# Editing a nanobody against a Sphingobacterium helix-turn-helix protein

The surface covered by this nanobody comprised the end of a helix, the loop after it and nearby helical residues, a mixture of charged, polar and nonpolar groups. It belonged to a helix-turn-helix domain-containing protein from Sphingobacterium.

Target sequence: MSEKDIFLKNIGASIRKLRLDKGLTQLELAHKVGKDQQSIQRLEAGNINATLYYLSEIATGLDMSFEDFMKELKSG

Starting nanobody (VHH, 116 residues): EVQLQASGGGLVQAGGSLRLSCAASRSISSLLLMGWYRQAPGKQRELVASIRRDGGTYYPDSVKGRFAISRDNAENTVYLQMNSLKPEDTAVYYCNTKENDTSSFWGQGTQVTVSS

Predicted starting complex, target first:
């Protein structure tokens, strides 16, 4: 597994934890950010290299400032 | 489909305790997430505790240290222990499950009233 793969999986797992802490299904978060559930699933599985803007949309959907959201992500 | 039955609400004086129960119609060990929410009149429903399938818990700051969520997989029941209750905790309390990443089910509410 590459360093990139490990990084993306760890970031995805952090997002999944934050979403579950907020009591949201993937579908509910997807609707809040204008995406489909499959997009959230790929993000959380580490199967996409999300843009900074996509991460900012996720932060908004979790009712978090971008700064607080980024502080909670664990890359490794 | 998951049916949830919440119980254990009532009247209690400030500083008191209550324990809510949420019985599920199927095994809770297969459910992604169980949670307790509350809604006071004129306010939006808010999460007060959750427990993930792996046993991890979450509490917002307003109740952290006072409320504790737990589960009994053998009884298919999730509990909310509420201690040091305050008048602002007065609300209808609901239990919820996220069965999986797409499905969410709610129980009927139970009234908690905290008098000063």
């Amino acid at each position: 597994m590459s360093e990139k793969d490990i990084f993306l999986k760890n970031i995805g797992a952090s997002i999944r934890k934050l979403r579950l802490d907020k009591g949201l299904t993937q579908l509910e978060l997807a609707h809040k950010v204008g995406k489909d559930q499959q997009s959230i699933q790929r993000l959380e599985a580490g199967n996409i290299n999300a843009t900074l803007y996509y991460l900012s949309e996720i932060a908004t959907g979790l009712d978090m400032s971008f700064e607080d959201f980024m502080k909670e992500l664990k890359s490794g | 489909e998951v049916q949830l039955q919440a119980s254990g609400g009532g009247l209690v004086q400030a500083g008191g305790s209550l324990r809510l129960s949420c019985a599920a119609s199927r095994s809770i060990s297969s459910l992604l997430l169980m949670g307790w929410y509350r809604q006071a009149p004129g306010k939006q429903r808010e999460l007060v505790a959750s427990i993930r399938r792996d046993g991890g818990t979450y509490y917002p700051d307003s109740v952290k240290g006072r409320f504790a969520i737990s589960r009994d997989n053998a009884e298919n029941t999730v509990y909310l222990q509420m201690n040091s209750l305050k008048p602002e905790d007065t609300a209808v309390y609901y239990c919820n499950t996220k069965e999986n990443d797409t499905s969410s089910f709610w129980g009927q509410g139970t009234q908690v009233t905290v008098s000063s």

Every structure and outcome here reflects a computed view of the interface, not a laboratory measurement. Each mutant was compared with the reference, meaning the best design up to that point. Numbering runs sequentially along each chain and follows no antibody scheme.

## 1. K98H/N100Y

Predicted binding to the target was impaired under K98H/N100Y. Neither the starting nanobody nor this CDR3 mutant could be placed reliably on the target, so no contacts explained the difference. The starting design remained the reference.

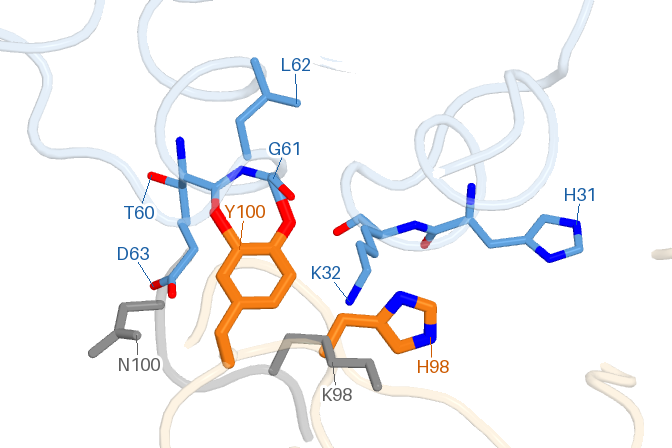
K98H/N100Y near target H31, K32 and D63, with the old binder overlaid on the new pose, old side chains in gray, new ones in orange and target residues in blue. Only one of the repeated predictions is pictured each time, with dashes for its possible hydrogen bonds; some don't hold up in repeat predictions, and the text doesn't count them.

## 2. K98L

I'd call K98L a predicted winner for binding the target. With lysine, the nanobody had no dependable placement; with leucine, it settled so that L98 lay against the target loop of G23, L24 and T25. An uncharged, nonpolar side chain probably suited this loop better than lysine, whose charge is costly to bury. This mutant became the reference.

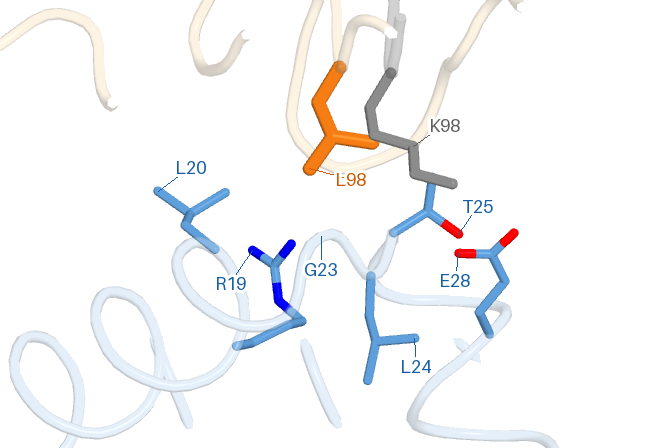
K98L beside target G23, L24 and T25.

## 3. R52Y/D101E

Against the reference, R52Y/D101E lost on predicted affinity. In CDR2, R52 had rested against target K17 and L20 and formed a salt bridge with D21. Tyrosine kept the L20 contact but offered D21 only a hydrogen bond. In CDR3, E101 retained aspartate's salt bridges to target R16 and R19, though it no longer packed against R19.

Elsewhere, binder S50 lost its hydrogen bond to the target D21 backbone, and binder L98 lost touch with target L24. Either edit could have caused the decline, and both were dropped.

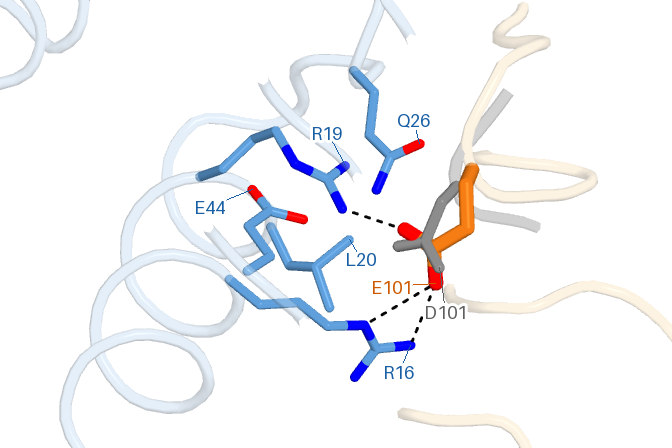
D101E among target R16, R19, Q26 and E44.

## 4. D101Y

D101Y was expected to come out far behind the reference if tested. Binder D101 had paired with target R16 and R19 while its backbone hydrogen-bonded to that of Q26. With tyrosine, the model found no convincing arrangement for the complex. A bulky neutral ring presumably could not replace a small carboxylate serving both arginines, and the edit was discarded.

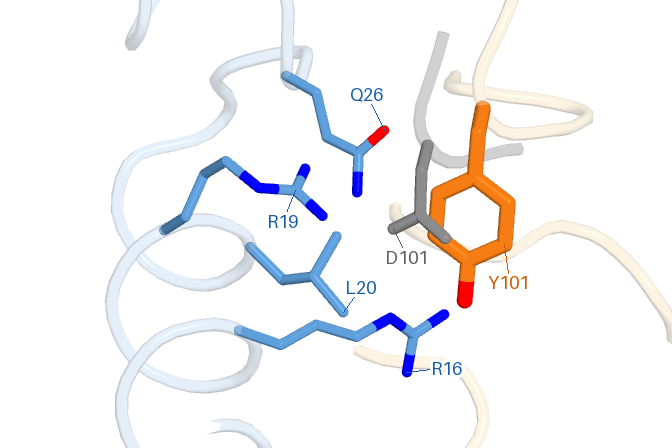
D101Y overlaid on the earlier pose, near target R16, R19 and Q26.

## 5. T102I/S104P

Modelled binding was severely impaired under T102I/S104P. In CDR3, T102 had leaned on target Q37, while S104 only grazed T25 and E28. The mutant's position on the target was uncertain. Isoleucine removed a hydroxyl and proline restricted the backbone, so either might have disturbed the binder loop. Neither was kept.

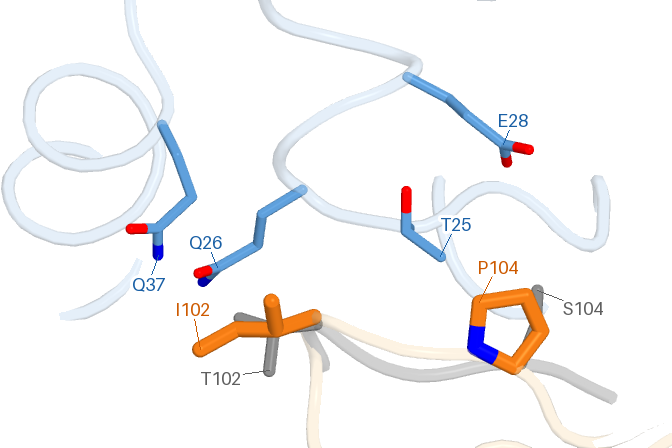
T102I/S104P with target T25, E28 and Q37.

## 6. S104Y

I'd call S104Y a heavy loser for predicted binding. Although binder S104 had hardly reached target T25 and E28, replacing it alone left the complex without a trustworthy model. The sparse contacts did not explain so large a loss; perhaps the ring was incompatible with the shape of CDR3. The reference stood.

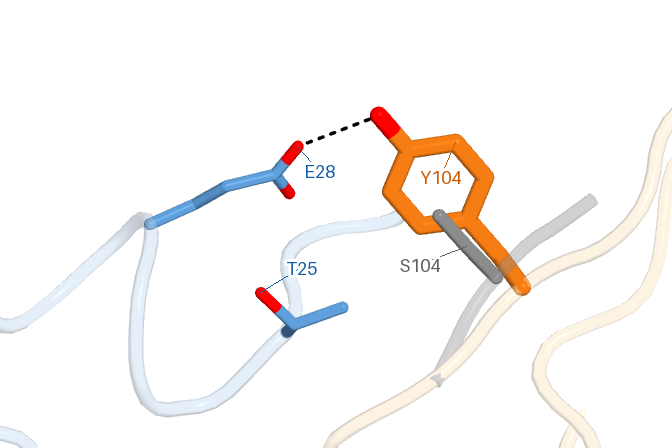
S104Y next to target T25 and E28.

## 7. L98I

Against the reference, L98I lost on computed affinity. Leucine had lain along target G23, L24 and T25, whereas isoleucine touched L20 and G23. The two are similarly nonpolar, but isoleucine branches closer to the backbone, which suggested that shape mattered here. Leucine stayed.

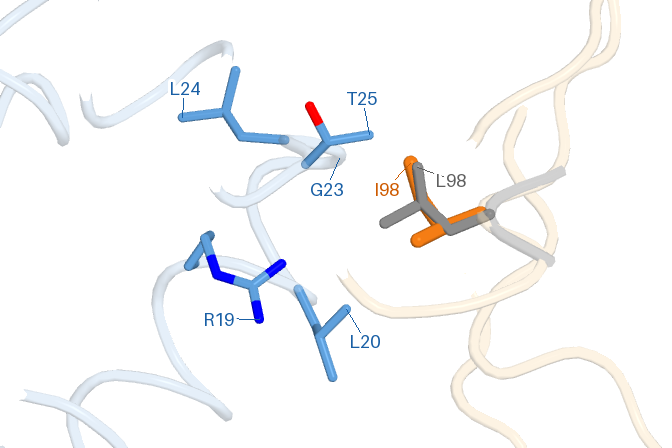
L98I with target L20, G23, L24 and T25.

## 8. S103I

If tested, S103I was expected to finish about level with the reference. Serine and isoleucine alike only brushed target T25, so the added nonpolar surface in CDR3 apparently found little to cover. The edit was not carried forward.

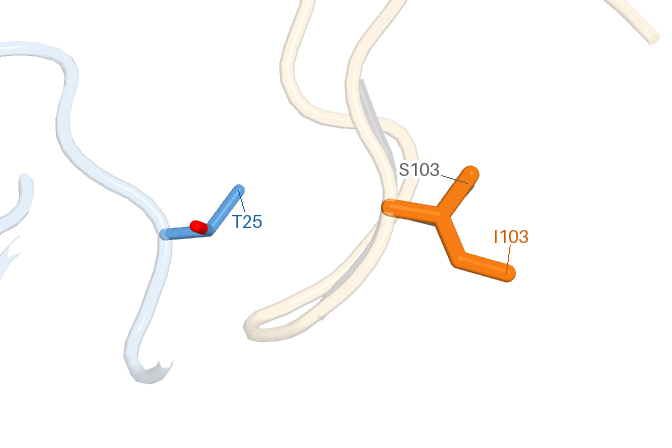
S103I near target T25.

## 9. S50L

Predicted binding was impaired under S50L. In CDR2, S50 had hydrogen-bonded to the backbone of target D21. Leucine sat against D21 and G23 instead, with no side-chain group able to make that bond. Binder R52 also lost its packing against target K17, and binder Y58 its hydrogen bond to target K22. The new nonpolar contact seemed a poor trade for these interactions, and serine was retained.

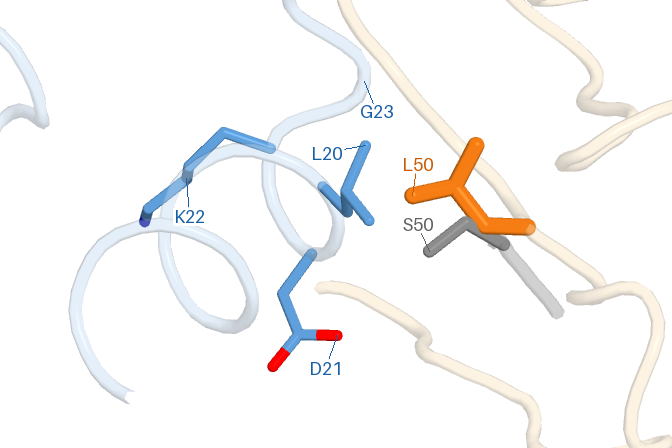
S50L beside target D21, K22 and G23.

## 10. D101Q

I'd call D101Q a predicted loser for binding, by a wide margin. Glutamine is polar but neutral, so it could not reproduce aspartate's salt bridges to target R16 and R19, and the mutant had no well-defined binding position. Together with D101Y, this pointed to a need for negative charge, despite the like charge of target E44 nearby. The edit was rejected.

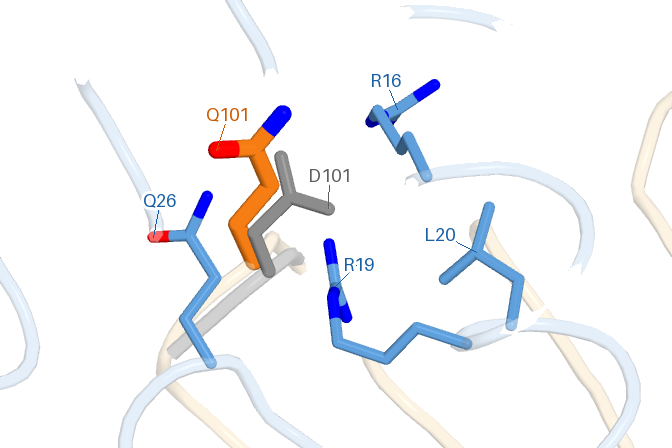
D101Q superimposed on the earlier pose, with target R16, R19 and Q26.

## 11. D101E/S104N

Against the reference, D101E/S104N lost on modelled affinity. Binder N104 made closer contact with target T25 than serine had and gained a hydrogen bond to E28. Binder E101 again kept the salt bridges but gave up packing against target R19, and binder L98 again parted from target L24.

The repeated pattern hinted that glutamate's extra methylene shifted CDR3, although no mutant isolated D101E. Both edits were set aside.

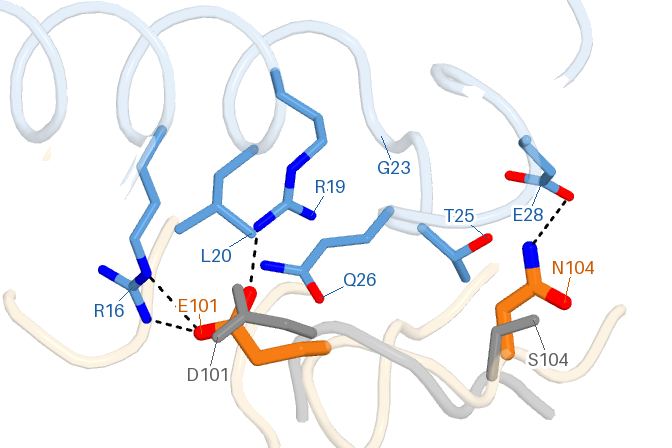
D101E/S104N with target R16, R19, T25 and E28.

## 12. L32V/S103Q

L32V/S103Q was expected to come out far ahead of the reference if tested. In CDR1, V32 only skimmed target R16 and L20, as leucine had. In CDR3, Q103 made the same marginal contact with target T25 as serine. These contacts did not account for the gain, and neither edit could be credited alone. Both joined K98L in the new reference.

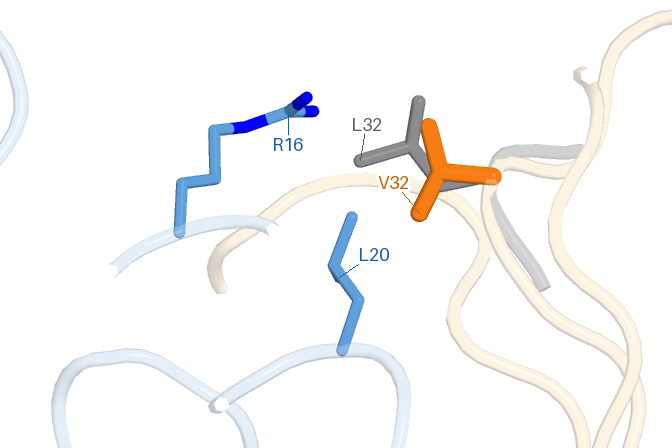
L32V near target R16 and L20.

## 13. S50R/L98V

Computed binding was greatly impaired under S50R/L98V. In the reference, binder S50 bonded to the target D21 backbone and binder L98 lay against target G23 and L24. The mutant could not be positioned with any certainty. Arginine may have crowded the site, or valine may have been too short to reach the loop, but the effects could not be separated. Neither edit was adopted.

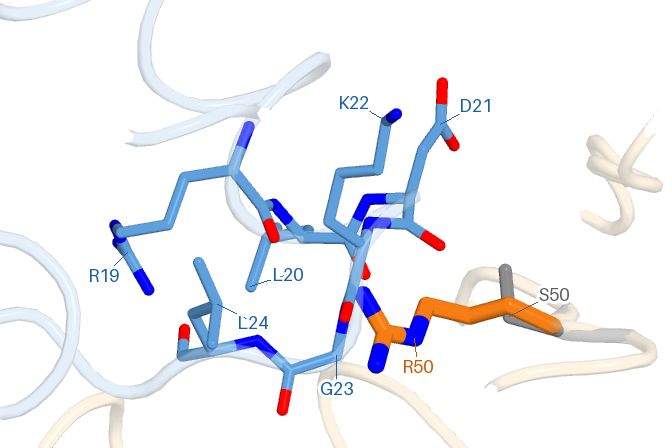
S50R overlaid on the earlier pose, beside target D21, K22 and G23.

## 14. D54N/T102S

I'd call D54N/T102S a big loser for predicted binding. In CDR2, D54 had only a glancing contact with target K17, while binder T102 rested on target Q37. These conservative edits left no reliable model of the complex. Losing aspartate's charge near a lysine, or threonine's methyl group against Q37, might have been responsible. The reference was unchanged.

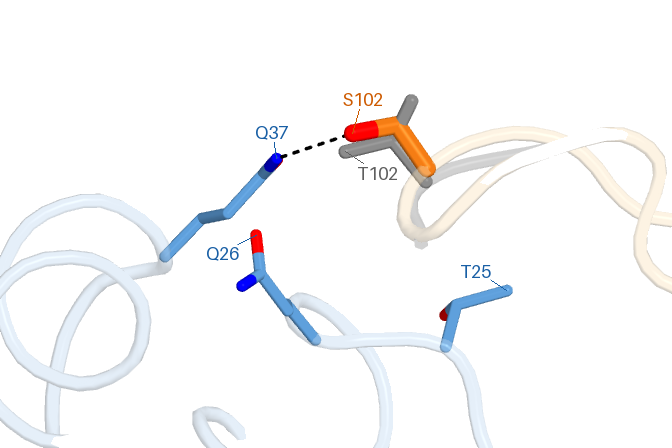
T102S with target T25, Q26 and Q37.

## 15. S50N

Against the reference, S50N won on predicted affinity. Asparagine preserved the hydrogen bond to the target D21 backbone, while binder V32 now packed against target L20 and binder D101 against target R16. Unlike leucine, a compact polar amide could add size and still satisfy that backbone, perhaps seating the neighbouring loops more closely. This mutant became the reference.

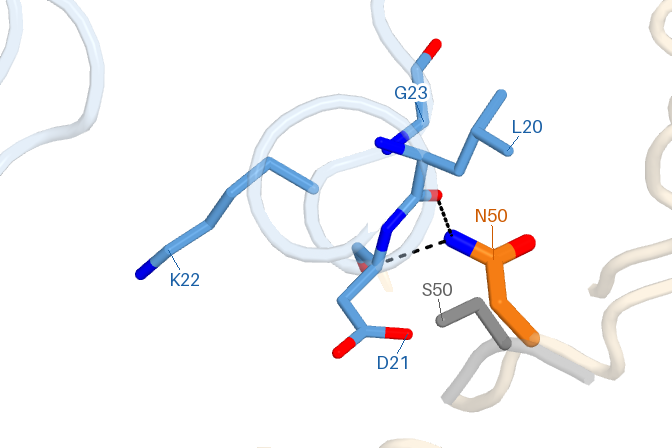
S50N beside target L20, D21, K22 and G23.

## 16. R52H/Y58F

If tested, R52H/Y58F was expected to run roughly level with the reference. Binder H52 kept the contact with target L20 and replaced the D21 salt bridge with a hydrogen bond. It lost arginine's packing against target K17 but also avoided that close approach of like charges. Also in CDR2, F58 stayed against target D21 but lost tyrosine's packing and hydrogen bond with K22. Reduced repulsion may have offset these losses. The edits were not kept.

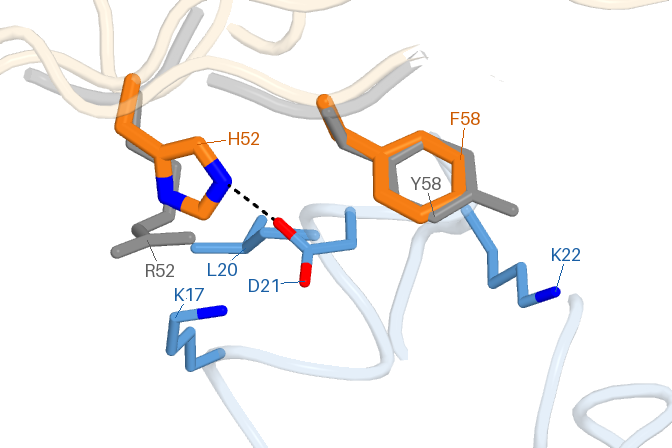
R52H/Y58F with target K17, L20, D21 and K22.

## The resulting design and the target's preferences

The best design was L32V/S50N/K98L/S103Q. It had a confidently modelled interface and was predicted to bind far better than the starting nanobody.

Final sequence: EVQLQASGGGLVQAGGSLRLSCAASRSISSLVLMGWYRQAPGKQRELVANIRRDGGTYYPDSVKGRFAISRDNAENTVYLQMNSLKPEDTAVYYCNTLENDTQSFWGQGTQVTVSS

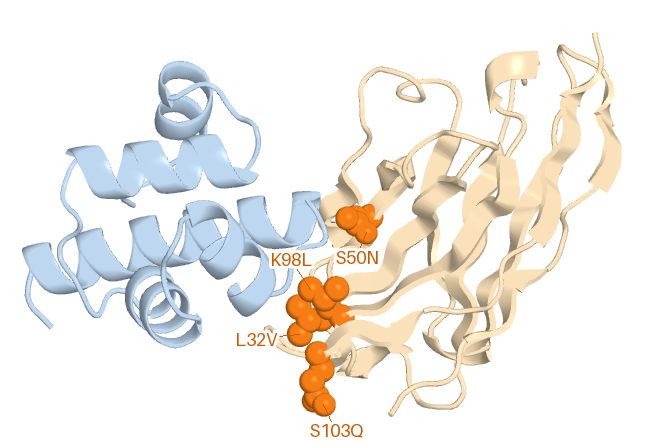
The whole final complex, with the target in pale blue, the binder in pale orange and the side chains changed by L32V/S50N/K98L/S103Q as orange spheres.

In the binder's CDR3, the predictions favored leucine at 98 against the target's G23–T25 loop, aspartate at 101 paired with target R16 and R19, and the original threonine at 102 against target Q37, though T102 was never edited alone. In CDR2, they favored a compact polar residue at 50 that could hydrogen-bond to the target D21 backbone, with asparagine the best tried.

Binder V32, L33, L47, R52 and Y58 covered the target from L20 to G23. V32 and Q103 were favored as a pair, while positions 52 and 58 tolerated histidine and phenylalanine together.

The predictions argued against lysine or isoleucine at binder position 98, leucine at 50, neutral replacements at 101 and tyrosine at 104. Glutamate at 101 and arginine at 50 were also suspect, although each appeared only alongside another edit.